# A nanobody against acylphosphatase

The starting design is a nanobody that sits against a helical face and neighbouring loops of acylphosphatase, using its framework as well as its three CDR loops.

Target: MEKLRMNVQGRVQGVGFRYMTKMVADQLGVTGSVRNEDDGSVSITAIAPEDIMETFIKKIKDSPSPAGRVTYVDIQEDPLLEETEQFKVIQ

Starting nanobody: QWQLVESGGGLVQAGGSLRLSCTASGFISSLDFIGWYRQTAGNEREWVAFILRDGTLLYADSVKGRFTISRDNAKNTVYLQMNSLKPEDTAVYYCAAYRVSESGPSWGQGTPVTVSS

The two are predicted to dock like this:
Amino acid sequence: MEKLRMNVQGRVQGVGFRYMTKMVADQLGVTGSVRNEDDGSVSITAIAPEDIMETFIKKIKDSPSPAGRVTYVDIQEDPLLEETEQFKVIQ
Amino acid sequence: QWQLVESGGGLVQAGGSLRLSCTASGFISSLDFIGWYRQTAGNEREWVAFILRDGTLLYADSVKGRFTISRDNAKNTVYLQMNSLKPEDTAVYYCAAYRVSESGPSWGQGTPVTVSS
């Protein structure tokens, strides 16, 4: 299981990005969370097997939202992430 | 790619109602989401309402309580019932559809809605 934090920059707020990220995560079996940040970016925590995680990252970079556009993704391992049973949108 | 055809747009007085329709070329029950975005002149598209595969309905804060999204799987059609329309709702409304297995979402051609004061 890989445990990652991601910070996603671009046109990612006000375009349904968080909800589409949850949709992708649920379809792939990724657990974790997604939230808007005050600086206009979106933060994601993700827990999944390596092959599923690779697919998830690709989907995020391509923007799961039709109106969104991702310009940069910072990815950091975080082994301290607590395992969860679902992927949550944090308001 | 999915073909999506919107209809139902037009001119309406503030406080009035319109119902938009989006008919898809394939079974909408197989989509991971289908829903509506809108775009005003000079601005980027913004989300309005979605239906997710599990039936979850999502609305932007600006339309909650006024708009209702629904679907009819037998007709491969998604509806947006727009009530209590405001001049700020004036936009081109786009249907959008997505499956995780595809490289990107599909868009309809757009249907213009004008709300006069």

Every structure, gain, loss and tie described here is computed rather than measured.

The binder's CDRs mainly meet target helix residues Y19, M20, M23, V24 and Q27. From the framework, W47 covers target V15, G16 and Y19, E44 forms a salt bridge with target R11, and Y37 and W107 lie against target P66 and A67. Each variant makes one swap in the baseline, the best binder so far.

## CDR3 at the helices and the proline loop

V100I enlarges a valine that touches target V24 and Q27 and makes a backbone hydrogen bond to target K59. Against the target, the prediction is a loss in affinity. No reliable pose emerges, so crowding by the extra carbon is only a guess.

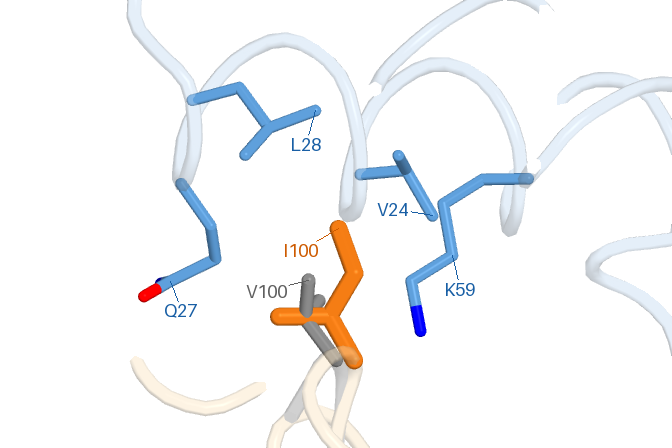
V100I laid onto the earlier pose near target V24, Q27, L28 and K59, with the old side chain gray, the new one orange and target residues blue. Only one of the repeated predictions is pictured each time, with dashes for its possible hydrogen bonds; a bond that most other predictions lack is treated as absent in the text.

P105A replaces a proline resting on target P66. This swap is predicted to strengthen binding, and it enters the baseline. Alanine still meets P66, while binder V100 gains target M23 and binder F33 loses P66. Removing the ring may let CDR3 settle more comfortably.

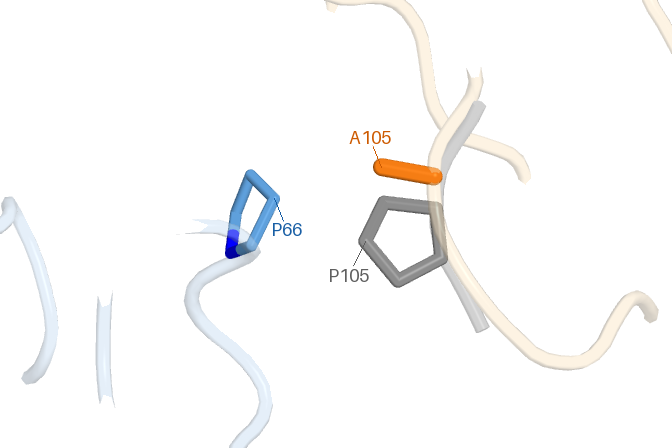
P105A beside target P66.

## CDR1 and CDR2 along the helix

D32G removes a side chain that touches target M23 and hydrogen-bonds to target Q27. Set against the baseline, the variant is a weaker predicted binder. Its placement is uncertain, but glycine cannot supply that side-chain bond and may also loosen CDR1.

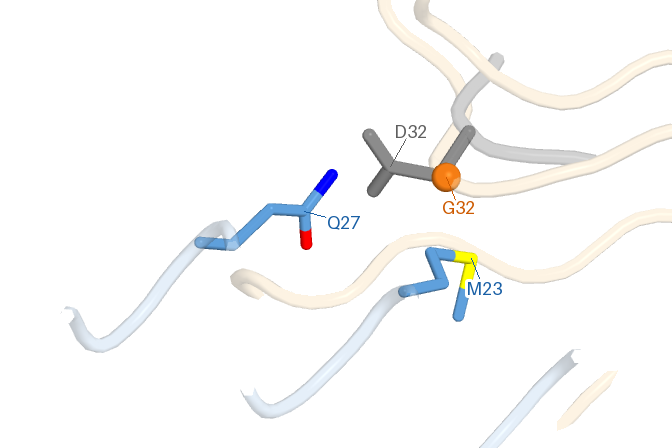
D32G beside target M23 and Q27.

F50I exchanges the ring lying on target G16 and M20 for a branched side chain. The modelled hold on the target is looser, with no dependable pose. A flat ring probably covers the exposed backbone of a glycine better than isoleucine can.

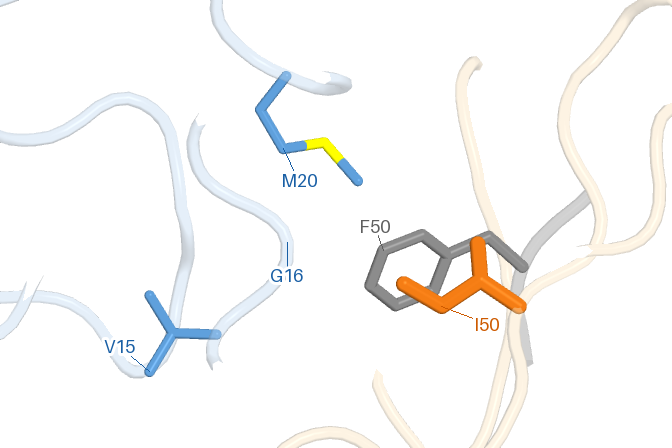
F50I near target V15, G16 and M20.

D32P puts proline in place of the aspartate contacting target M23 and Q27. The swap badly hurts computed binding, and the complex cannot be placed with confidence. Proline has no polar side chain to offer Q27, and its constrained backbone may distort the loop too.

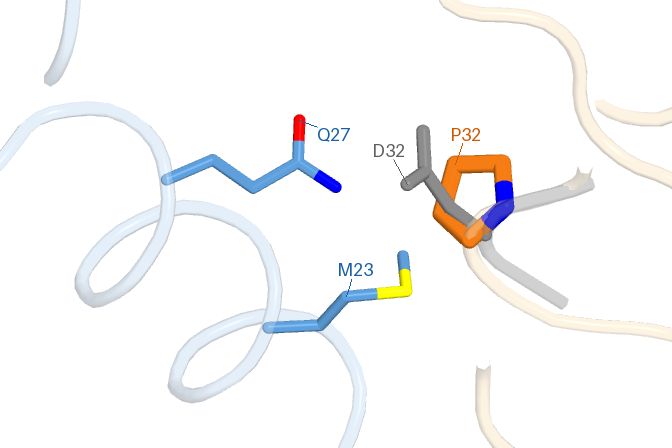
D32P laid onto the earlier pose beside target M23 and Q27.

## Across the helical face

Y98F takes the hydroxyl off a CDR3 tyrosine touching target M23. The estimate is essentially no change in affinity, so tyrosine stays. Phenylalanine meets target M20 instead, and binder F33 regains target P66. The hydroxyl appears to contribute little.

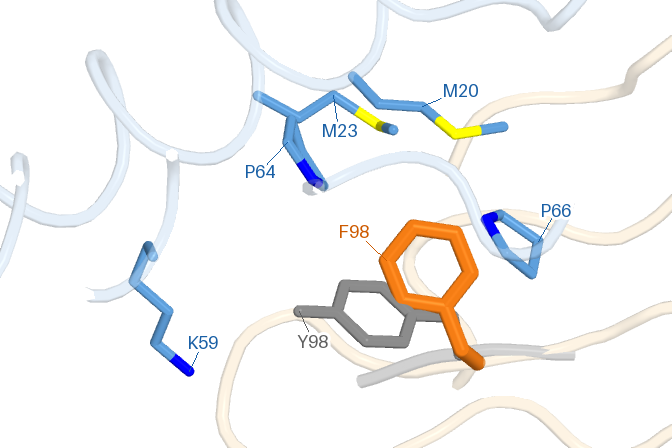
Y98F among target M20, M23, K59, P64 and P66.

L58H alters the CDR2 leucine lying against target Y19. It leaves predicted binding about as it is and is not kept. Histidine still touches Y19. Binder F50 gains Y19 and binder A96 gains target P66, while binder F33 loses target M23, changes that may roughly cancel.

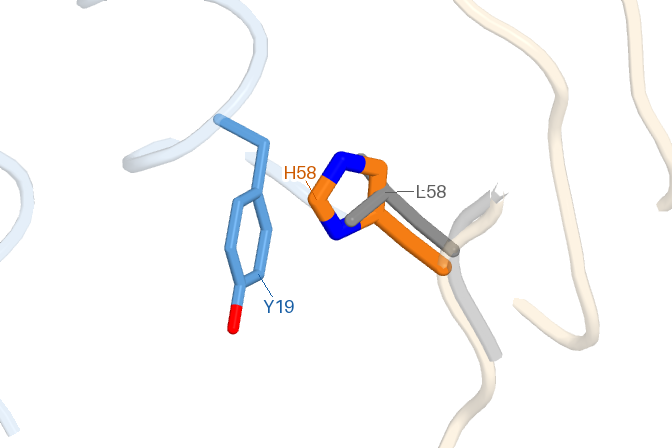
L58H beside target Y19.

V100R brings a long, charged side chain to where valine touches target M23, V24 and Q27 and bonds through its backbone to target K59. The variant is expected to be a weaker binder than the baseline. There is no trustworthy pose, but arginine plausibly suits neither the nonpolar patch nor the nearby lysine's positive charge.

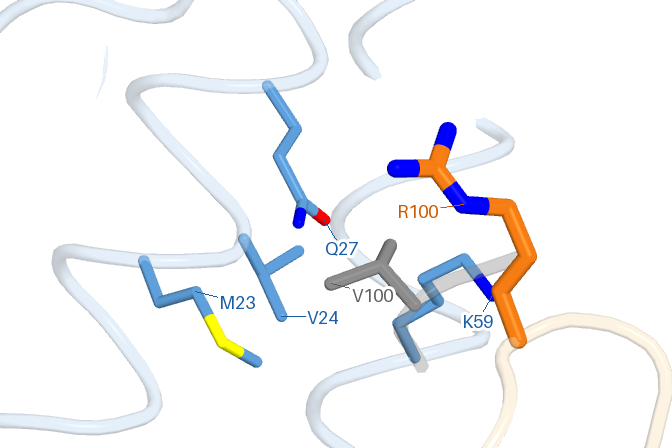
V100R near target M23, V24, Q27 and K59.

R53Q removes the charge from a CDR2 residue that only grazes target Q27. The computed hold is neither appreciably firmer nor looser, and arginine stays. Glutamine also just brushes Q27, which suggests a peripheral position.

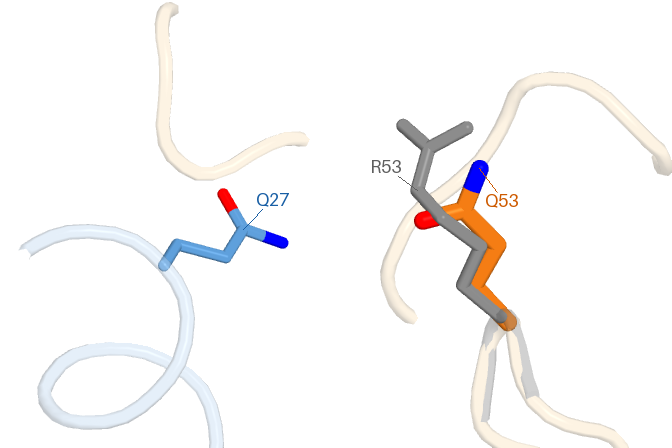
R53Q beside target Q27.

V100I returns, now on the baseline carrying A105, where valine contacts target M23, V24, Q27 and K59. It neither clearly helps nor hurts predicted binding, so valine remains. Isoleucine preserves those contacts, including the backbone bond, and binder F33 regains target P66. The same swap fared worse alongside P105, so tolerance of extra bulk may depend on the rest of the loop.

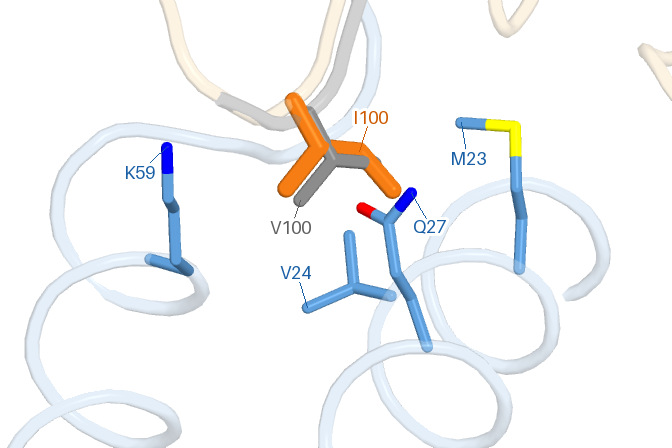
V100I among target M23, V24, Q27 and K59.

L52F places an aromatic ring where a CDR2 leucine scarcely reaches target M23. The prediction is a gain in affinity, and the swap is carried forward. Phenylalanine spans target Y19, M20 and M23, probably burying nonpolar surface that leucine left open. Elsewhere, binder F33 and A96 gain target P66, binder E102 adds a backbone hydrogen bond to target K59, and binder V100 loses M23.

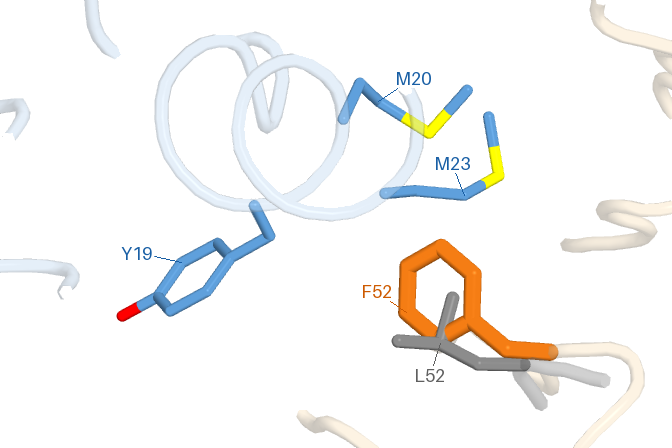
L52F beside target Y19, M20 and M23.

Y98R replaces the tyrosine, now against target M20 and M23, with a cation. This weakens modelled binding. Arginine hydrogen-bonds to the backbone of target P64 but leaves both methionines. Binder Y37 gains target V15, whereas binder F50, F52 and A96 lose target G16, M20 and P66 respectively. The new bond apparently cannot repay the disturbed packing.

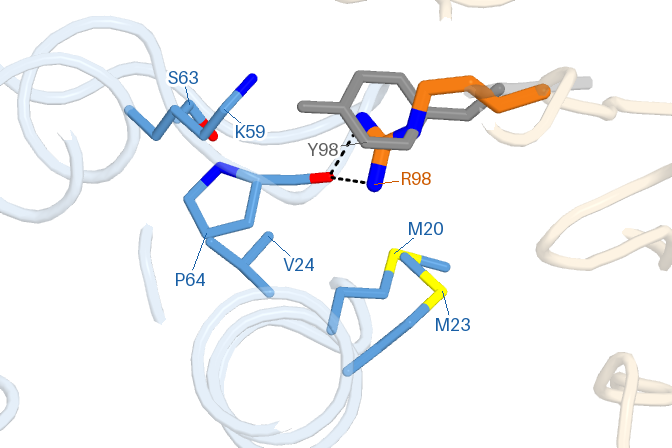
Y98R near target M20, M23, K59 and P64.

Y98T substitutes a small polar residue for that same ring on target M20 and M23. The variant is a stronger predicted binder and becomes the baseline. Threonine hardly reaches either methionine. Binder Y37 gains target V15 and binder V100 recovers M23, although binder F50 loses M20. Threonine's own contacts do not explain the gain; perhaps a compact, uncharged residue lets its neighbours fit better.

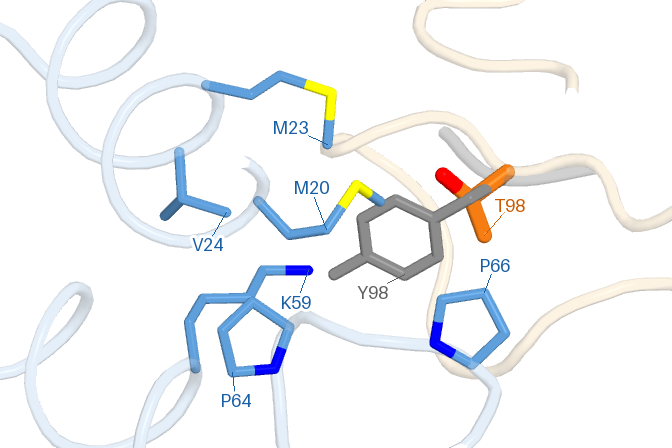
Y98T near target M20, M23, P64 and P66.

## The CDR1 and CDR2 contacts from G16 to Q27

L58V shortens the leucine on target Y19. Judged against the baseline, the expected hold is firmer, and valine is kept. It still touches Y19, while binder W47 gains target G16, binder F50 recovers target M20 and binder Y37 loses target V15. The shorter side chain may let nearby rings sit closer.

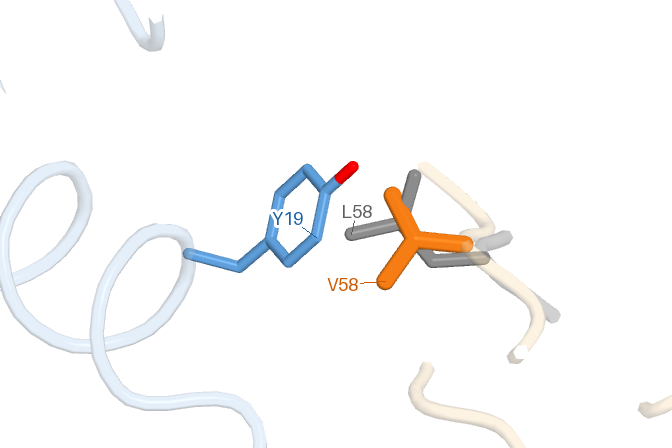
L58V beside target Y19.

D32E lengthens the aspartate that now both lies against and hydrogen-bonds to target Q27. It greatly hurts predicted binding. Glutamate keeps the bond but not the packing. Binder V100 loses target M23 and V24 and binder A96 loses target P66, though binder Y37 gains target V15. With charge unchanged, the likely culprit is length, which may push this side of the interface apart.

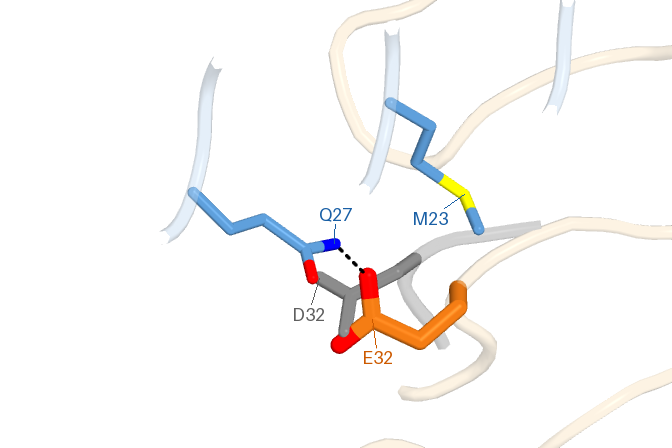
D32E beside target M23 and Q27.

F50V puts a small branched residue in place of the ring on target G16 and M20. The computed result is a large loss in affinity. No convincing pose is found, but as with isoleucine, losing the ring's reach and flat surface is a reasonable explanation.

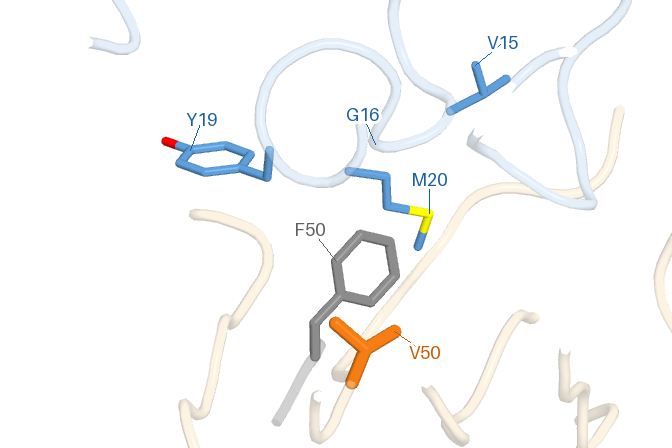
F50V near target V15, G16, Y19 and M20.

## The whole interface

The best design carries P105A, L52F, Y98T and L58V. It has a confidently modelled interface and is predicted to bind far better than the start.

Final nanobody: QWQLVESGGGLVQAGGSLRLSCTASGFISSLDFIGWYRQTAGNEREWVAFIFRDGTLVYADSVKGRFTISRDNAKNTVYLQMNSLKPEDTAVYYCAATRVSESGASWGQGTPVTVSS

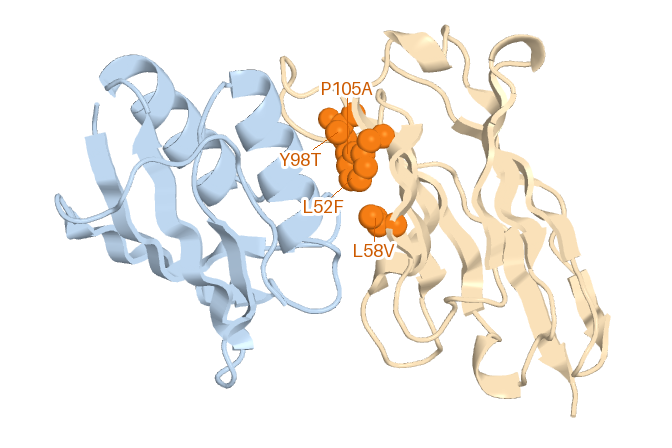
The final complex, with the target pale blue, the binder pale orange and side chains that differ from the start as orange spheres.

The predictions favor aromatic cover, from binder F33, W47, F50 and F52, over target G16, Y19, M20 and M23. Around it, binder Y37, A96, A105 and W107 surround target P66, binder E44 pairs with target R11, and the backbones of binder V100 and E102 bond to target K59. Several of these positions, including all those in the framework, are untested by swaps.

Beside the rings, the predictions favor compact binder residues: aspartate at 32 for target Q27, valine at 58 for target Y19, threonine at 98, valine at 100 for target M23 and V24, and alanine at 105. They argue against glycine, proline or even glutamate at 32, isoleucine or valine at 50, and arginine at 98 or 100.